Student: The target is the pullulanase secretion protein PulL from Klebsiella pneumoniae: MINPRLQMQQHLQTLTRQAQHAPLVDRLSALQNILSETPGIRLRALSWDAAGNRLQLDIAAVSSQALEQFTQRAQPRFRVRPGDMITKPDGIEGQLTLEEKDG

The starting minibinder is: SSKITAKLYKTKNGMTFSVIFPDDLDNVEMEIEEEEEDDDDEEEQKLYLFYFKLFIAVIKYFLKGEKITEELVEELIEEVEEELN

The predicted pose of the binder on its target:
Amino acid sequence: MINPRLQMQQHLQTLTRQAQHAPLVDRLSALQNILSETPGIRLRALSWDAAGNRLQLDIAAVSSQALEQFTQRAQPRFRVRPGDMITKPDGIEGQLTLEEKDG
Amino acid sequence: SSKITAKLYKTKNGMTFSVIFPDDLDNVEMEIEEEEEDDDDEEEQKLYLFYFKLFIAVIKYFLKGEKITEELVEELIEEVEEELN
Repeated sequence: MINPRLQMQQHLQTLTRQAQHAPLVDRLSALQNILSETPGIRLRALSWDAAGNRLQLDIAAVSSQALEQFTQRAQPRFRVRPGDMITKPDGIEGQLTLEEKDG
Repeated sequence: SSKITAKLYKTKNGMTFSVIFPDDLDNVEMEIEEEEEDDDDEEEQKLYLFYFKLFIAVIKYFLKGEKITEELVEELIEEVEEELN
């Protein structure tokens, strides 16, 4: 015996999940592309804030040029907010937050 | 072997997923931690768990260098939904 109300509830749950996860997928795909195009950048940690739609990155860059290149590659897709940066003999370590652009 | 630590946090602003990558990505093992603070709403808790499991599944392909496509993610969504049911 098929319960039409249960089938509708399950379908609505599926649609809701698809609507909620699409921003995560799009952001991770964009990040993956940016990382693949930016040698000298290593991702040390990744945090995703679902409510704010933000990716917080802990990165290690071999040079300031690599960090600038990563930032430039990310700007068309994200608003890039730099956090604390530490210059070391072998590069730069720091945090970047990738936010949705306004709109 | 190196370990990847993944954590799920419920915050006042919703849910935060975090992954820490080791310096050496060869022979990586995944260590998963779940932290729950408030679970009065079973449907909301299932939704957060769904996103956490999906995030973990996507990160596995991300680390292998495989391209994250909509087709791949749709397959992963179905697998995660089956695990949760």

Tutor: All structures and binding changes here are computed predictions, not measurements.

Student: Binder I20 grazes target R44 and A45, and binder F55 grazes target L24. Would I20H with F55G hurt binding?

Tutor: Yes, it's predicted to hurt badly. The variant cannot be placed reliably on the target. Losing two hydrophobic side chains may undermine the binder's own fold.

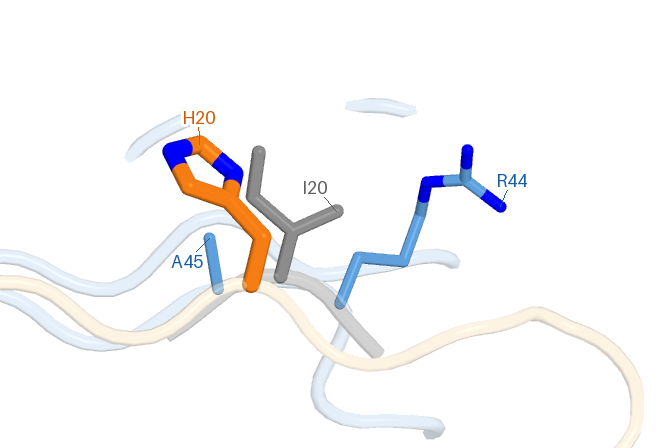
I20H near target R44 and A45, with the old side chain gray, the new one orange and target residues blue. Dashes in these pictures mark polar contacts in a single prediction; some don't hold up in repeat predictions, and the text doesn't count them.

Student: Binder F50 rests against target R17, which forms a salt bridge with binder E81. Does the F50Y, E81Q variant hold on more tightly?

Tutor: Seemingly not; its predicted grip stays similar, so the parent sequence stands. Y50 meets target T16, and Q81 makes no lasting contact. The salt bridge appears dispensable here.

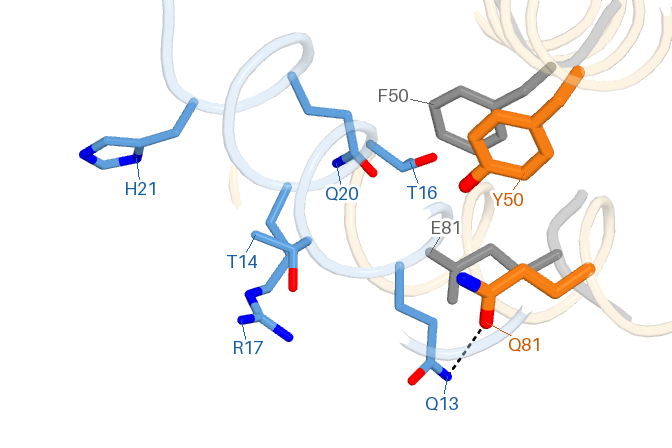
F50Y and E81Q, with target T16, R17, Q20 and H21.

Student: Binder M15 and F21 make backbone hydrogen bonds to target A50 and R44 respectively, and F21 lies against target L43 through L46. Is the M15P, F21L variant a stronger binder?

Tutor: Yes, it's predicted to be stronger, and becomes the parent sequence. Both bonds persist, while L21 touches just target L43 and R44. The contacts don't explain the gain, though proline may stiffen the strand.

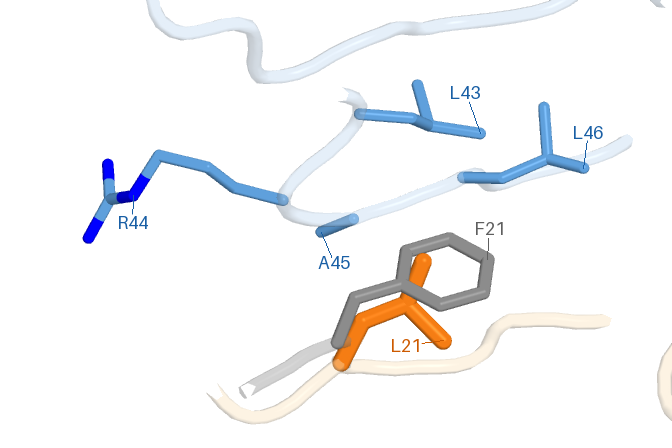
F21L beside target L43 through L46.

Student: Binder N13 brushes target A51, and binder T16 brushes target W48 and D49. What does N13D with T16I do to affinity?

Tutor: It raises predicted affinity, and both swaps are kept. D13 remains peripheral, while I16 settles against target D49. Isoleucine suits strands and offers more nonpolar surface, but either swap could be responsible.

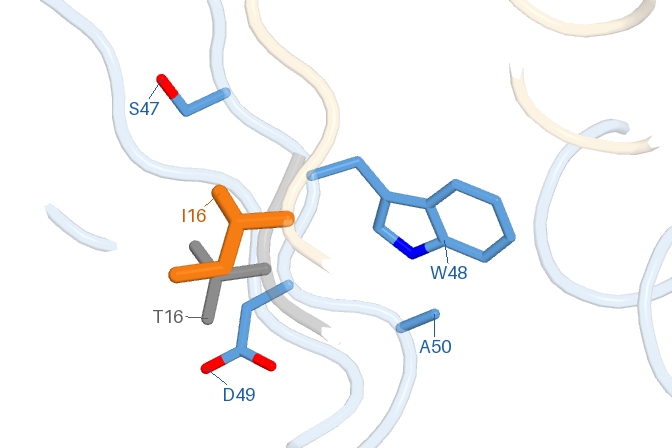
T16I beside target S47 through A50.

Student: Binder F17 leans on target W48, and their backbones hydrogen-bond. True or false: F17N changes binding very little.

Tutor: True, as modelled, so F17 stays. N17 keeps both interactions. Binder Y51 gains contact with target W48, perhaps offsetting lost contacts with target A50 and L24.

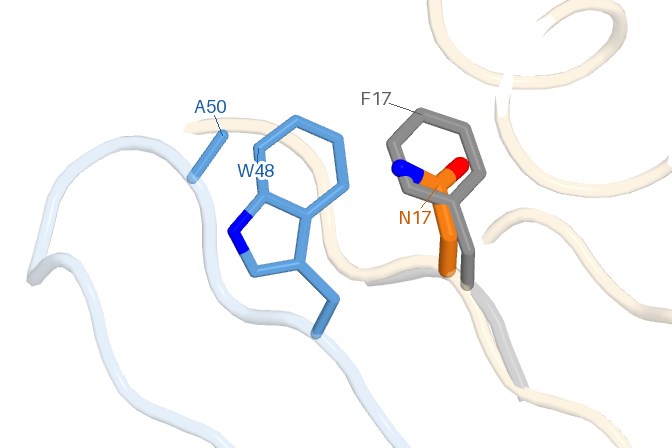
F17N with target W48 and A50.

Student: Would F17R, at that same contact with target W48, hurt binding?

Tutor: Yes, it's predicted to hurt severely, and no reliable bound arrangement emerges. Since neutral asparagine is tolerated, arginine's charge and length are the likely trouble.

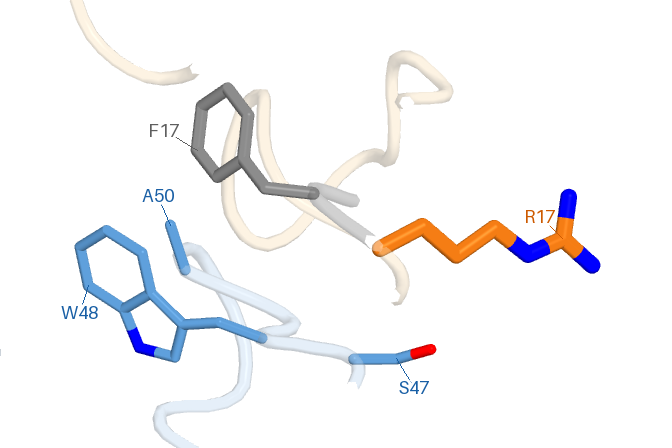
F17R laid onto the parent sequence's pose, with target S47, W48 and A50.

Student: Binder E43 hydrogen-bonds to target Q13. Does a variant combining E43A with F17W, beside target W48, hold on more tightly?

Tutor: Seemingly not; its modelled grip loosens. W17 keeps its hold on target W48 and reaches A50, but binder P15 loses its backbone bond. A43 only skims target M8 and L12. Tryptophan's bulk or the missing glutamate bond could be at fault.

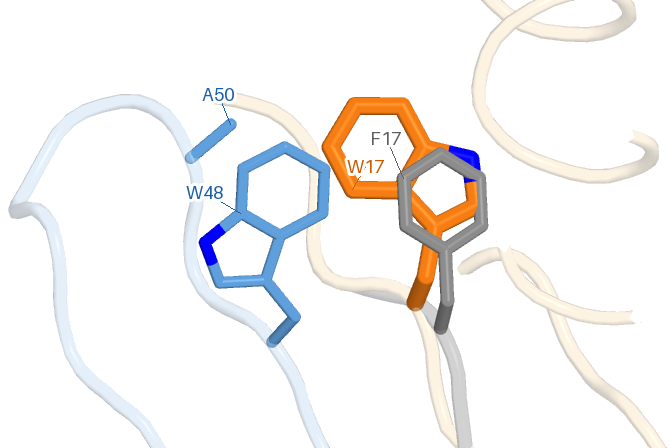
F17W with target W48 and A50.

Student: Binder P15 bonds to target A50's backbone, and binder I68 lightly touches target V25, S29 and Q32. Is the P15R, I68W variant a stronger binder?

Tutor: No, it's predicted to be far weaker. W68 presses on target V25 and S29 and hydrogen-bonds to Q32, but R15 loses the backbone bond and the binder shifts. The new contacts may come at the expense of overall fit.

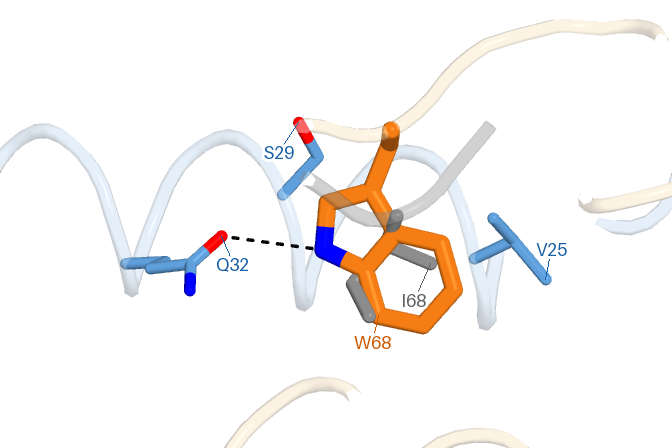
I68W with target V25, S29 and Q32.

Student: Binder F62 nestles among target L28, L31, Q32, L35 and L43, while binder E43 bonds to target Q13. What does E43D with F62D do to affinity?

Tutor: It sharply reduces predicted affinity. The binder shifts, D43 loses that bond, and D62 retains only target L28 and Q32. A carboxylate probably suits this leucine-rich patch poorly, though E43D may contribute.

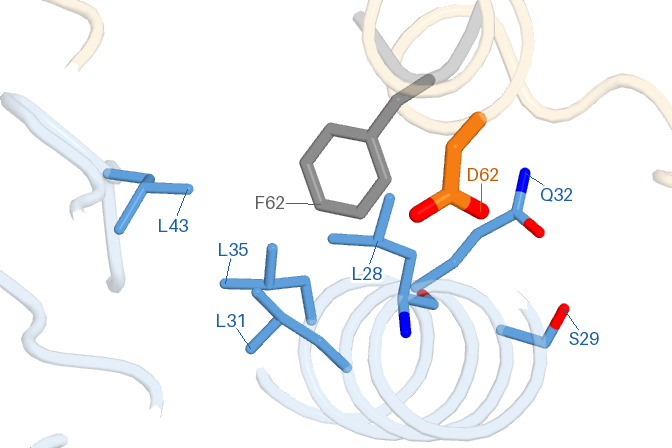
F62D with target L28, L31, Q32, L35 and L43.

Student: Binder D23 currently has no stable target partner, and binder I77 touches target H21. True or false: D23Y with I77S changes binding very little.

Tutor: True in the predictions, so neither is kept. Y23 rests on target R42, while S77 only grazes target R17 and H21. Gains and losses may cancel.

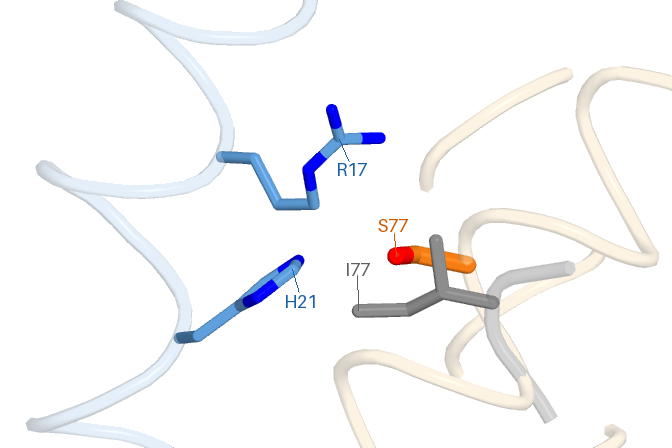
I77S with target R17 and H21.

Student: Binder V58 sits against target L28, and binder G65 skims target Q32. Would V58I with G65Q hurt binding?

Tutor: No, no real effect is predicted, and the parent sequence stays. I58 brushes target V25 and L28, and Q65 skims target Q32, so the added atoms seem to contribute little.

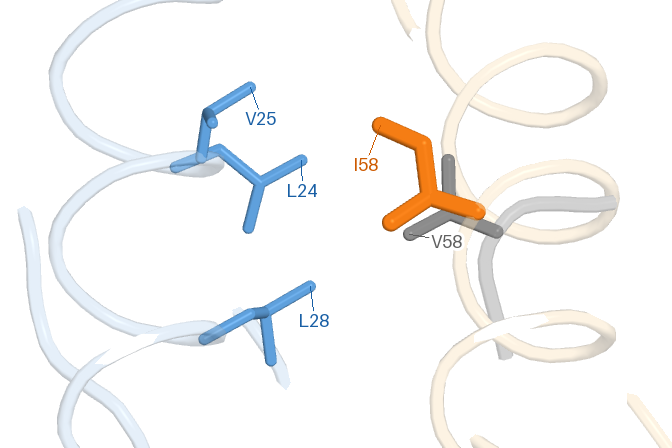
V58I with target L24, V25 and L28.

Student: Binder L21 touches target L43 and R44, while binder E74 lacks a lasting contact. Does the L21F, E74Q variant hold on more tightly?

Tutor: Seemingly not; its computed grip is similar, and neither swap is kept. F21 regains target A45 and L46, and Q74 stays unengaged. Either hydrophobic residue seems adequate at 21, hinting that M15P mattered more earlier.

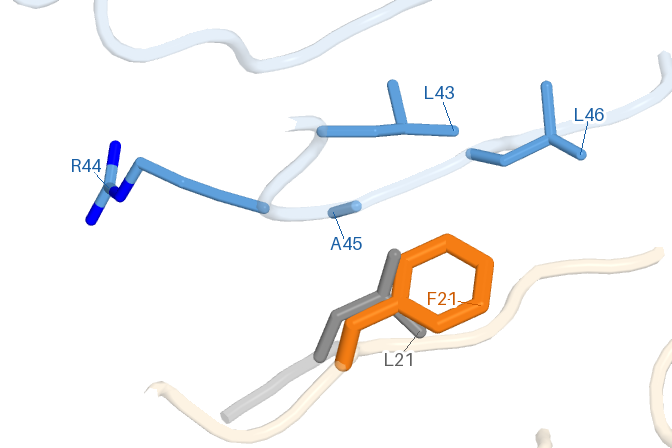
L21F beside target L43 through L46.

Student: Binder P15 has its backbone bond to target A50, and binder D23 still has no partner. Is the P15G, D23G variant a stronger binder?

Tutor: No, it's predicted to be weaker. G15 loses the bond, G23 stays unengaged, and the binder shifts, picking up target L12 and L46. Glycines at both ends may make the strand too flexible.

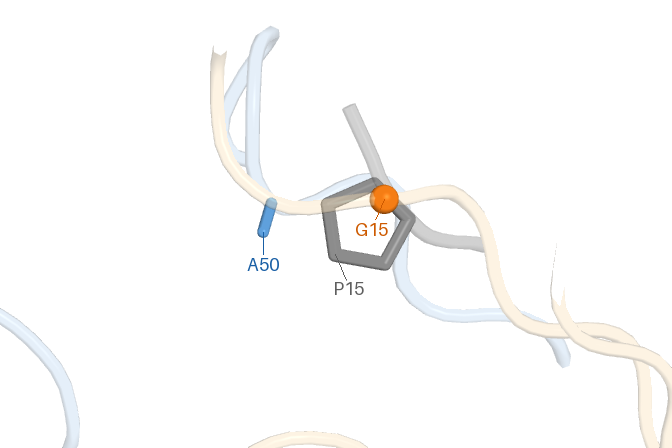
P15G near target A50.

Student: Binder Y51 contacts target R17, Q20 and H21, and hydrogen-bonds to R17's backbone. What does Y51D do to affinity?

Tutor: It raises predicted affinity and joins the parent sequence. D51 touches target H21 and hydrogen-bonds to it. A short carboxylate plausibly suits that histidine better than a bulky ring does.

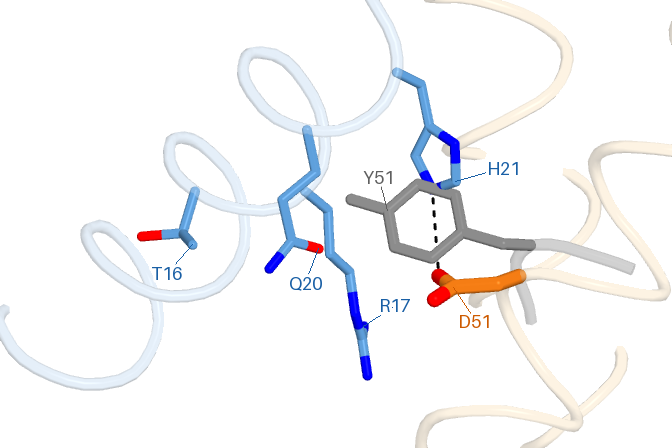
Y51D with target T16, R17, Q20 and H21.

Student: Binder F55 now lies against target W48, and binder E81 pairs with target R17. True or false: F55V with E81G changes binding very little.

Tutor: False; predicted binding deteriorates greatly. V55 meets target L24 instead, the salt bridge disappears, and binder V19 loses its packing against target L46. Since E81Q was tolerated, the lost ring or a helix-loosening glycine seems a likelier cause than the lost charge.

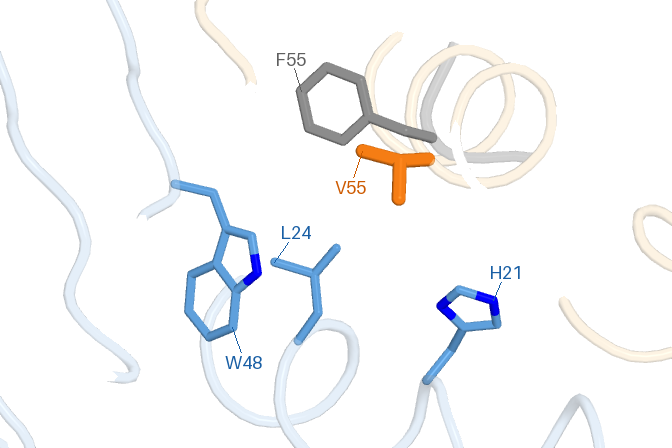
F55V with target H21, L24 and W48.

Student: Binder L8, in the first strand, and Q45, in the first helix, make no sustained target contact. Would L8V with Q45K hurt binding?

Tutor: No, it's actually predicted to help, and both are kept. Neither new residue engages the target, so contacts don't explain the gain.

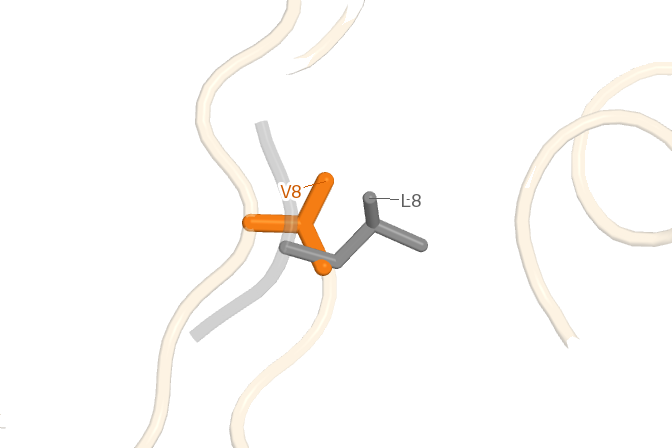
L8V, with no target residue close enough to draw.

Student: Binder E37, in a loop, and E78, in the second helix, also lack stable target contacts. Does the E37G, E78K variant hold on more tightly?

Tutor: Seemingly not; its predicted grip stays similar, and neither is kept. Both positions remain unengaged, which probably explains the tolerance.

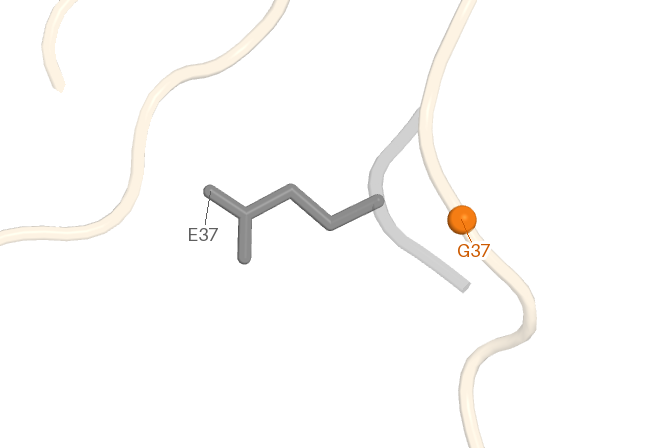
E37G, with no target residue close enough to draw.

Student: Which design comes out best, and what does this target want?

Tutor: The best carries L8V, N13D, M15P, T16I, F21L, Q45K and Y51D. It is predicted to bind far better than the start, with a confidently modelled interface: SSKITAKVYKTKDGPIFSVILPDDLDNVEMEIEEEEEDDDDEEEKKLYLFDFKLFIAVIKYFLKGEKITEELVEELIEEVEEELN

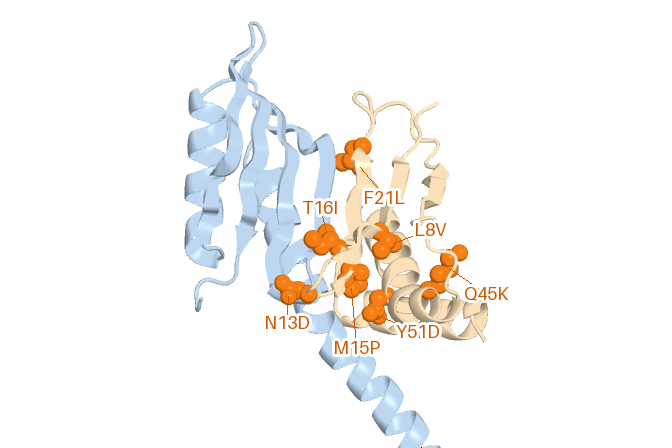
The final complex, with the target pale blue, the binder pale orange and side chains that differ from the start as orange spheres.

Tutor: The predictions favor a binder strand whose residues 17, 19 and 21 pair backbone to backbone with target W48, L46 and R44. Along it, they favor proline at 15, isoleucine at 16, phenylalanine or asparagine at 17, and leucine or phenylalanine at 21.

On the binder's first helix, they favor aromatic F55 against target W48, hydrophobic F62 among the target's leucines, and D51 hydrogen-bonding to target H21. Y51D is the only gain traced to a single swap.

They disfavor arginine at binder position 17. Less certainly, because these swaps come in pairs, they also disfavor shrinking F55, putting aspartate at 62 or replacing P15 with glycine or arginine.